# Minibinder variants against a bacterial clan AA aspartic protease

The target is a bacterial clan AA aspartic protease, possibly a single domain of it.

Target sequence: MGHVFAEIVLINPRKPDLESIKVKALVDTGALMLCIPEHIALQLELETESMREVSVADGRNKNVPYVGPIRVNFEKRFCFVGALVLGNEVLLGAVPMEDMDLVVSPSRREITADPSSPNIPHARVKSSNSHFSLLLQ

Starting binder: DDDDDDDEERRLLRKVLRALRENRSLLRLFRRILGTDDESDREYLLWRIREAVGLSSREYRMLREIFYDFFRRYRRRRRRRRRQ

A model of the two together, with the target as the first chain:
Amino acid sequence: MGHVFAEIVLINPRKPDLESIKVKALVDTGALMLCIPEHIALQLELETESMREVSVADGRNKNVPYVGPIRVNFEKRFCFVGALVLGNEVLLGAVPMEDMDLVVSPSRREITADPSSPNIPHARVKSSNSHFSLLLQ
Amino acid sequence: DDDDDDDEERRLLRKVLRALRENRSLLRLFRRILGTDDESDREYLLWRIREAVGLSSREYRMLREIFYDFFRRYRRRRRRRRRQ
């Protein structure tokens, strides 16, 4: 099976004056999270939220920064996620795929949006009252 | 049946409200954002909550809809009071 790539735009939503970064991300359904190289994290001036221990291919454990938030745009869809600072290419993992309702088309080697799941939620509020009003006290 | 959806929403809100009460920096962020129209600030708060609670993608999208509606209503009520 060949590699699947997706053109995405990465944005630091806390620093809107910074130029966004357009990249071809490797779609990796075996990875959970968005992964970005250090130079992209630096260019976007992303802040480290925490350090995360990950297992690398040679069996060693490695502590890497978990940074964010990052706005990820793919076509007309978007999500806000964090990323592991790891490796030499951008990996589009399961979390951003699920957040944007994207699926891999194995026969076409591309990702597509799930046509039954719009990324822009409708305002359907039943009885979600002012539960948060208690926090204003 | 609407009861199942209401239960899921209630469980989500309970987790989120607990996180806001137990995390002073998160609660301060929530209160600060009430006074702003900045979408980036609201999306940042949602991300902070997601990470603090460990929300699934489904729960995150549900919370986002709830927050959009809450902030919209809150701004409308605040504008009406200022004009009186």

All structures and outcomes here are computed predictions, not measurements.

## Leucine 34 to isoleucine, arginine 50 to isoleucine

Q: Suppose the binder carried leucine 34 to isoleucine and arginine 50 to isoleucine. Would predicted binding be poorer?

A: Yes, poorer. The mutations branch a loop side chain closer to the backbone and remove a charge from helix 3. Neither design is placed reliably on the target, so contacts cannot explain the difference. The starting binder remains the current lead.

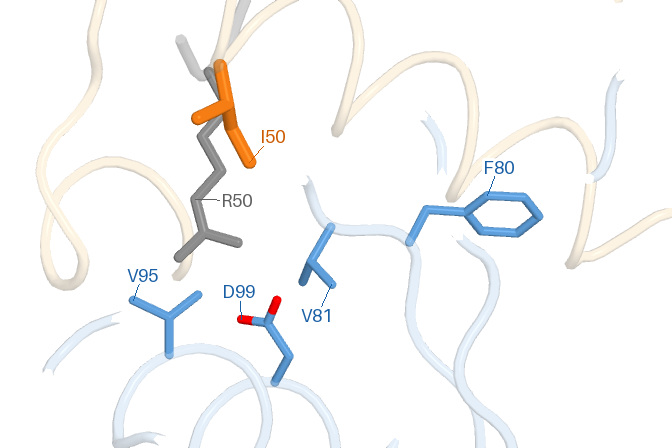
Arginine 50 to isoleucine, with the old side chain gray, the new one orange, and target Phe80, Val81, Val95 and Asp99 blue. Dashes in these pictures mark polar contacts in a single prediction; the discussion ignores those that don't recur across predictions.

## Leucine 34 to methionine, serine 40 to aspartate

Q: Is leucine 34 to methionine with serine 40 to aspartate an upgrade?

A: Yes, a predicted upgrade, and it becomes the current lead. The binder now settles into a definite position. Met34 touches target Leu136, while Asp40 in helix 3 forms a salt bridge with target Arg71 and rests against Phe80. Flexible hydrophobic packing and charge pairing could each help, but their effects are not separated.

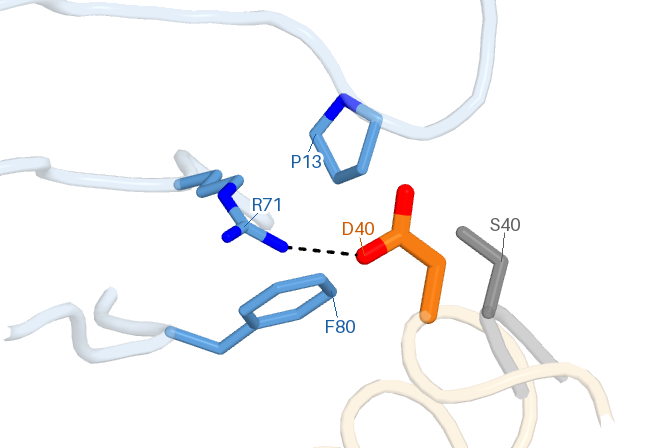
Serine 40 to aspartate, with target Pro13, Arg71 and Phe80.

## Tryptophan 47 to methionine

Q: Would you keep the tryptophan 47 to methionine variant or drop it?

A: Drop it; predicted binding suffers badly. Trp47 in helix 3 lies across target Glu49, Gly68, Pro69, Phe80 and Val81. With methionine, the binder has no dependable placement. A slender chain probably cannot cover this patch as the broad ring does.

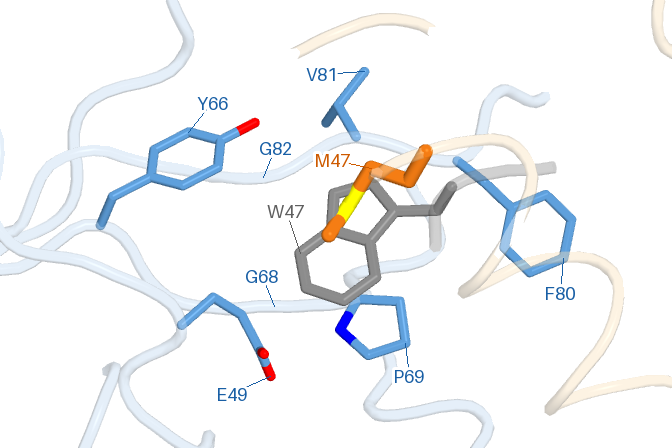
Tryptophan 47 to methionine, with target residues including Glu49, Pro69, Phe80 and Val81.

## Glutamate 39 to leucine, tyrosine 68 to glutamine

Q: Does glutamate 39 to leucine with tyrosine 68 to glutamine make the binder stick better?

A: No, predicted binding worsens. In the current lead, Glu39 in helix 3 touches target Phe78, and Tyr68 in helix 4 meets target Pro121. The variant's docking is uncertain. Aromatic rings stack well on proline, so losing one may matter, but either mutation could be responsible.

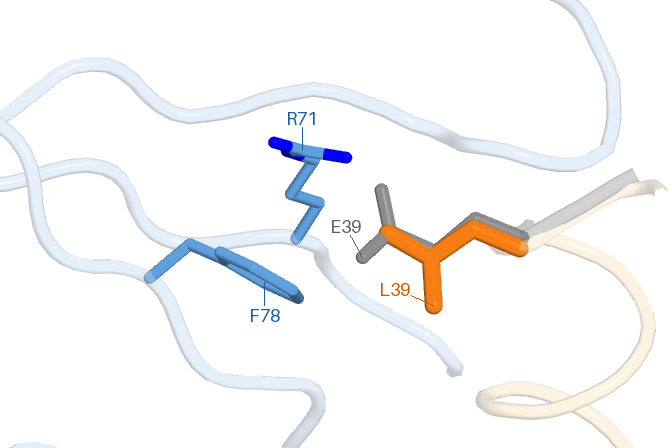
Glutamate 39 to leucine, with target Arg71 and Phe78.

## Arginine 61 to glutamate

Q: Does arginine 61 to glutamate sacrifice binding strength?

A: Yes, predicted strength is sacrificed. Arg61 in helix 4 hydrogen-bonds to the backbone of target Glu98, and the variant lacks a convincing bound position. Glutamate cannot donate that bond and is probably repelled by this acidic stretch.

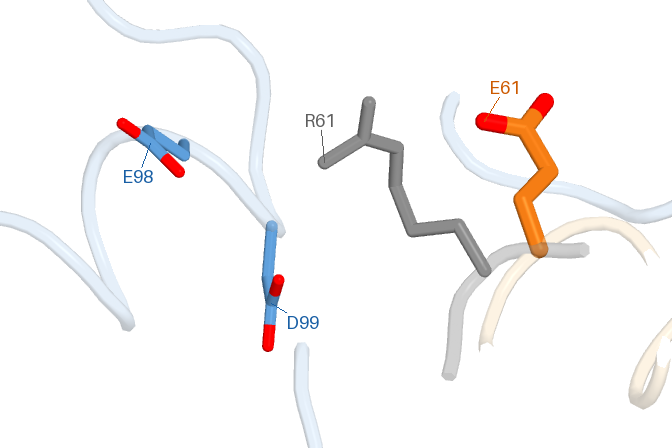
Arginine 61 to glutamate, with target Glu98 and Asp99.

## Aspartate 69 to glutamine, arginine 72 to glutamine

Q: Where does aspartate 69 to glutamine with arginine 72 to glutamine belong: stronger binder, weaker binder or no change?

A: Essentially no predicted change, so the current lead stays. In helix 4, Asp69 and Arg72 both touch target Ala123, and Asp69 hydrogen-bonds to Asn129. Gln69 meets target Val125 instead, while Gln72 finds no lasting partner. Elsewhere, binder Arg64 gains contact with target Phe78, and binder Leu17 loses target Leu135. These exchanges may balance out.

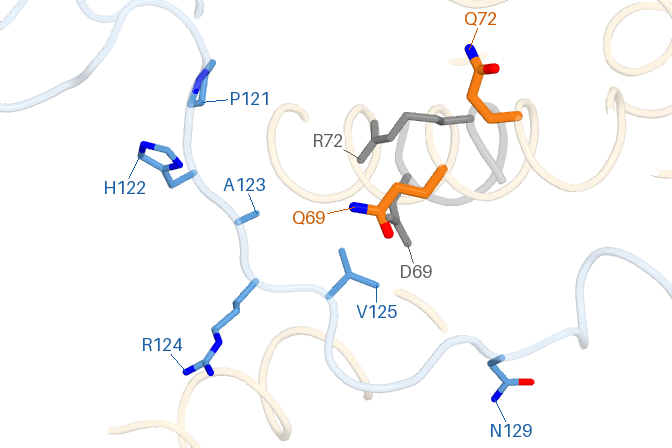
Aspartate 69 and arginine 72 to glutamine, with target residues including Ala123, Val125 and Asn129.

## Arginine 64 to threonine, phenylalanine 70 to tyrosine

Q: With arginine 64 to threonine and phenylalanine 70 to tyrosine, would the binder be poorer?

A: Yes, far poorer in the prediction, so it is dropped. In helix 4, Arg64 only grazes target Phe78, whereas Phe70 nestles among target Asn129, Phe132, Ser133 and Leu136. The variant cannot be positioned reliably. An added hydroxyl may fit badly there, though Thr64 could also contribute.

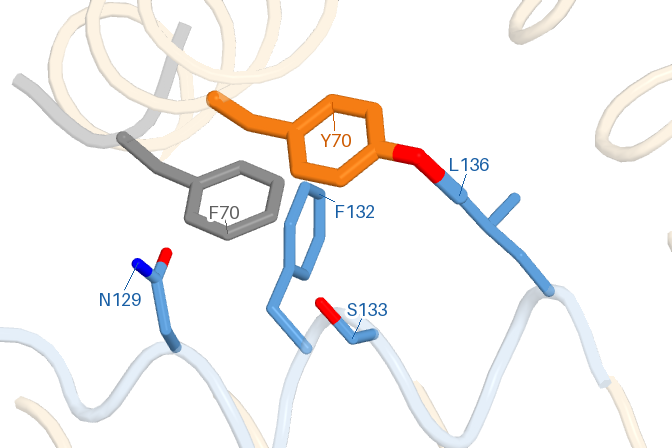
Phenylalanine 70 to tyrosine, with target Asn129, Phe132, Ser133 and Leu136.

## Glutamate 51 to aspartate, phenylalanine 70 to methionine

Q: Is glutamate 51 to aspartate with phenylalanine 70 to methionine an upgrade?

A: No, a predicted downgrade, with no settled placement. Glu51 in helix 3 forms a salt bridge with target Arg52, and both touches and hydrogen-bonds to target Tyr66. Aspartate may fall short of these partners, while Met70 gives up the ring beside target Phe132. Either loss could count.

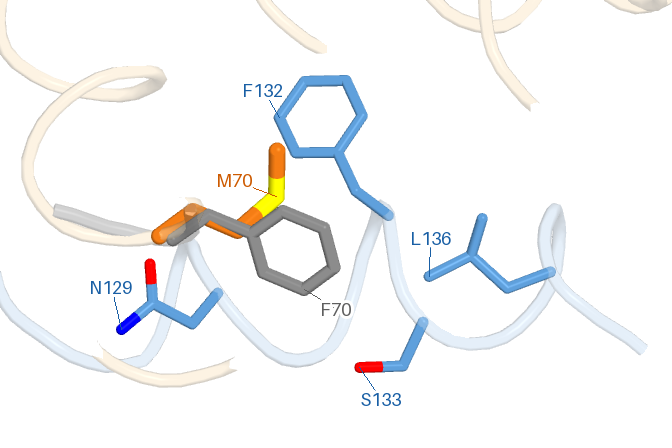
Phenylalanine 70 to methionine, laid onto the earlier design's pose, with target Asn129, Phe132, Ser133 and Leu136.

## Glutamate 43 to aspartate

Q: Should the glutamate 43 to aspartate variant be kept or dropped?

A: Dropped; predicted binding suffers and the docking becomes doubtful. Glu43 in helix 3 lies against target Phe78 and Phe80. Since the charge is unchanged, length probably matters: aspartate offers those rings less hydrocarbon.

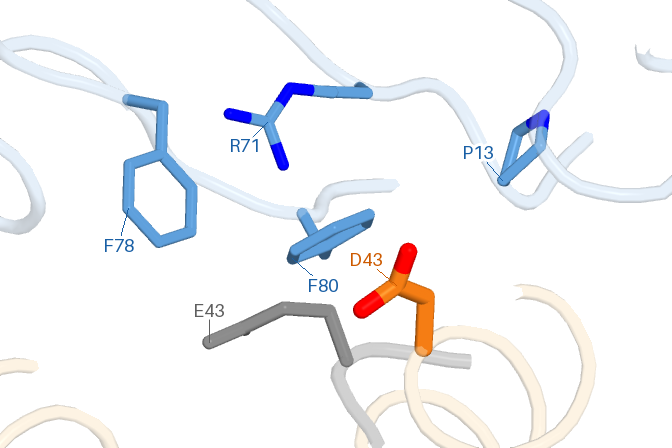
Glutamate 43 to aspartate, with target Pro13, Arg71, Phe78 and Phe80.

## Tyrosine 60 to glycine

Q: Does tyrosine 60 to glycine improve the binder's hold?

A: No, the predicted hold weakens, and no clear bound arrangement emerges. Tyr60 rests against target Asp99. Glycine removes that side chain and may also loosen the binder's helix 4.

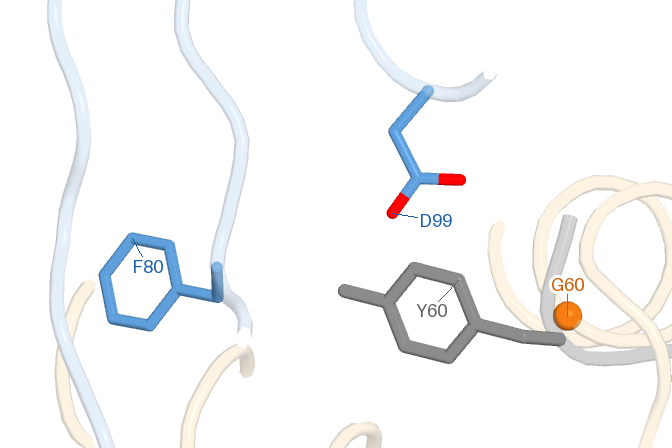
Tyrosine 60 to glycine, with target Phe80 and Asp99.

## Glutamate 51 to arginine, tyrosine 68 to phenylalanine

Q: Does glutamate 51 to arginine with tyrosine 68 to phenylalanine cost binding strength?

A: Yes, predicted strength falls, and the placement is uncertain. Arg51 puts a positive charge where glutamate pairs with target Arg52, while Phe68 retains a ring that could meet target Pro121. Repulsion seems the likelier cause, but neither mutation is tested alone.

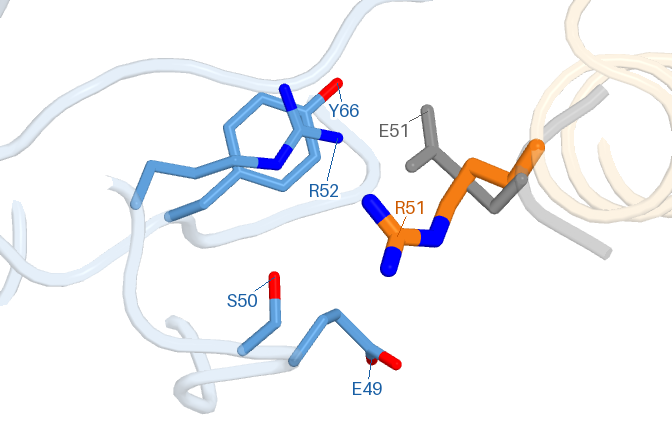
Glutamate 51 to arginine, with target Glu49, Ser50, Arg52 and Tyr66.

## Arginine 31 to histidine, arginine 50 to glutamate

Q: How would you sort arginine 31 to histidine with arginine 50 to glutamate: stronger, weaker or unchanged?

A: Much weaker, as modelled, with no trustworthy docking. In the current lead, Arg31 in helix 2 hydrogen-bonds to the backbone of target Leu135, and Arg50 forms a salt bridge with target Asp99. Histidine may lack the reach, and glutamate would likely repel Asp99. Their shares are unknown.

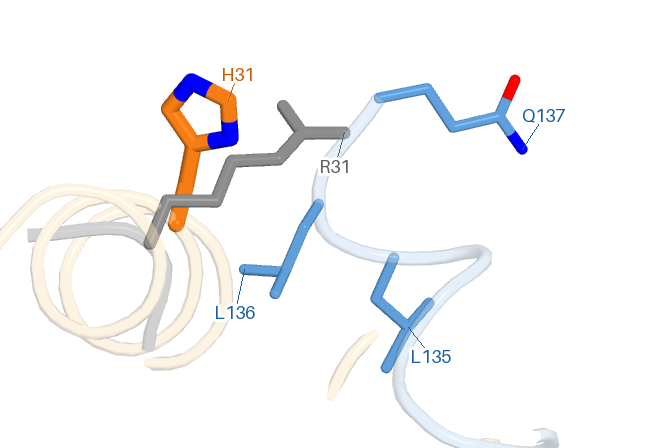
Arginine 31 to histidine, laid onto the earlier design's pose, with target Leu135, Leu136 and Gln137.

## Glutamate 43 to aspartate, tyrosine 68 to isoleucine

Q: Suppose glutamate 43 to aspartate came with tyrosine 68 to isoleucine. Would binding be poorer?

A: Yes, it is predicted to be poorer, with the binder's position unresolved. The variant shortens the side chain against target Phe78 and Phe80 and removes the ring on target Pro121. Asp43 is already unfavorable alone, so Ile68's effect is unclear.

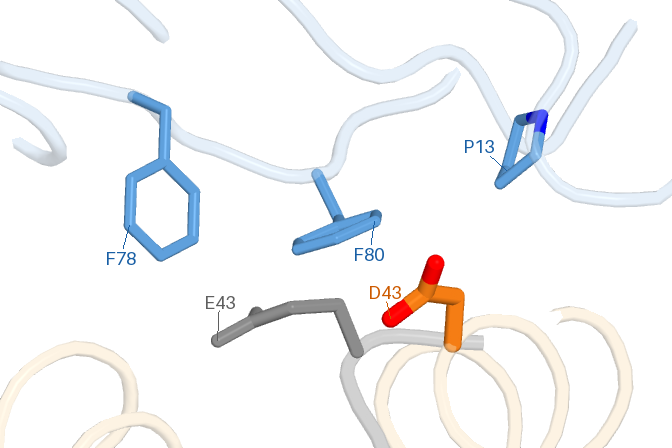
Glutamate 43 to aspartate, with target Pro13, Phe78 and Phe80.

## Arginine 61 to lysine

Q: Is arginine 61 to lysine an upgrade?

A: Yes, a large predicted upgrade, and it becomes the current lead. Lys61 keeps arginine's hydrogen bond to the backbone of target Glu98, and adds contact with Asp99 and a salt bridge to Asp101. Given glutamate's result, this acidic patch seems to favor a positive charge, with lysine's compact tip fitting better than arginine's.

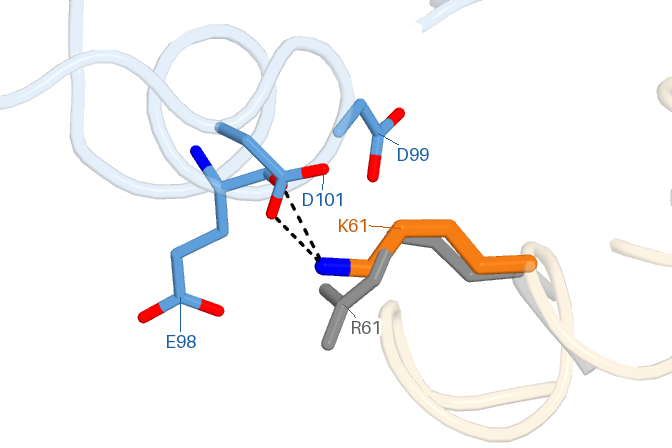
Arginine 61 to lysine, with target Glu98, Asp99 and Asp101.

## Leucine 17 to valine

Q: Would you keep or drop leucine 17 to valine?

A: Either way; predicted binding hardly shifts, and the current lead retains leucine. Leu17 in helix 1 touches target His131, Phe132 and Leu135, and the shorter valine misses Leu135. Binder Leu13 gains target His131, while binder Val16 and Phe70 lose target Phe132 and Ser133, respectively. The patch appears to tolerate modest repacking.

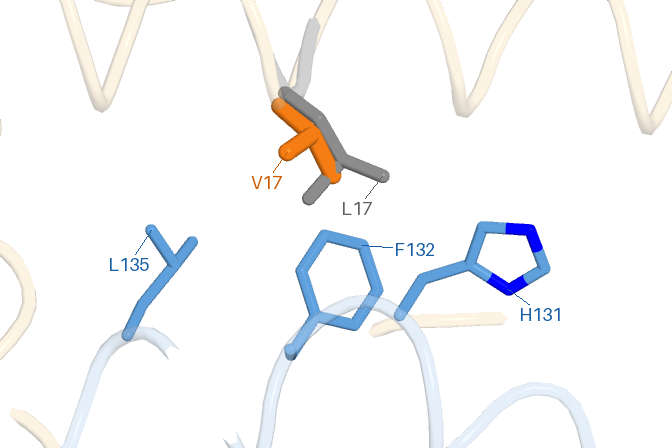
Leucine 17 to valine, with target His131, Phe132 and Leu135.

## Glutamate 65 to valine, phenylalanine 67 to methionine

Q: Does glutamate 65 to valine with phenylalanine 67 to methionine help the binder stick?

A: Yes, predicted binding improves, and both helix 4 mutations enter the current lead. Val65 keeps glutamate's contact with target Pro121 and adds Arg124, while Met67 meets target Phe132 as phenylalanine does. Extra nonpolar packing may help, but neither mutation can take the credit alone.

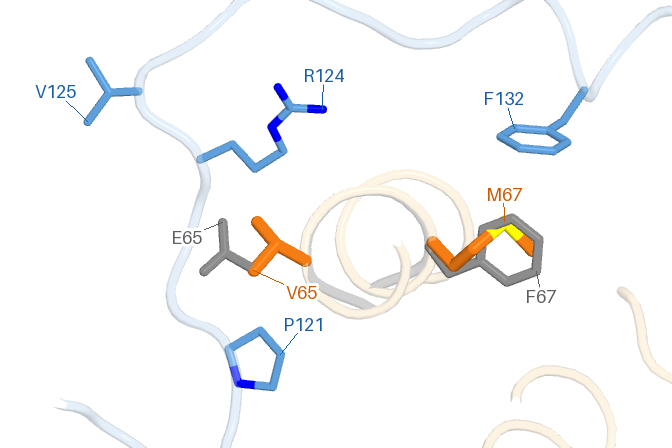
Glutamate 65 to valine and phenylalanine 67 to methionine, with target Pro121, Arg124, Val125 and Phe132.

## The final design

The best design overall carries Met34, Asp40, Lys61, Val65 and Met67. Its modelled interface is confident, and its predicted binding is far better than the starting binder's.

Final sequence: DDDDDDDEERRLLRKVLRALRENRSLLRLFRRIMGTDDEDDREYLLWRIREAVGLSSREYKMLRVIMYDFFRRYRRRRRRRRRQ

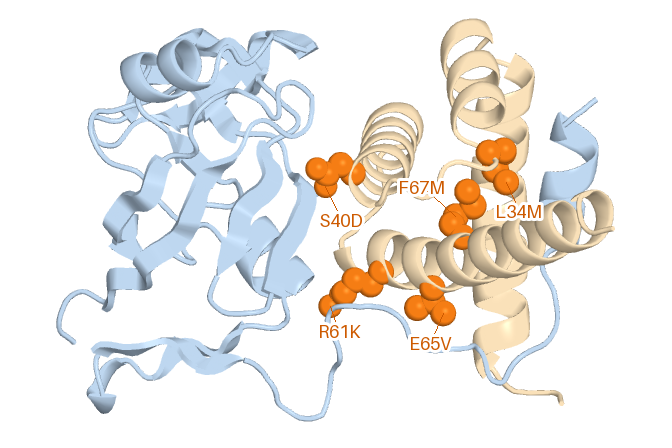
The final complex, with the target pale blue, the binder pale orange and side chains differing from the start as orange spheres.

## What this target wants

The predictions favor hydrophobic cover for the target's Phe132, Leu135 and Leu136, supplied by binder positions including Leu17, Leu20, Phe30, Met34, Met67 and Phe70. On the target's strands, they favor broad Trp47 and full-length Glu43 against Phe80 and its neighbors. Binder Tyr60 rests on target Asp99, and Val65 and Tyr68 on target Pro121.

They also favor matched charges: binder Asp40 and Glu51 opposite target Arg71 and Arg52, and binder Arg50 and especially Lys61 opposite target Asp99 and Asp101.

Single mutations argue against shrinking binder positions 43, 47 or 60, or making 61 acidic. Paired mutations suggest, less firmly, preserving Arg31, Tyr68 and Phe70 and avoiding charge reversals at 50 and 51. Binder positions 17, 69 and 72 tolerate the substitutions tried.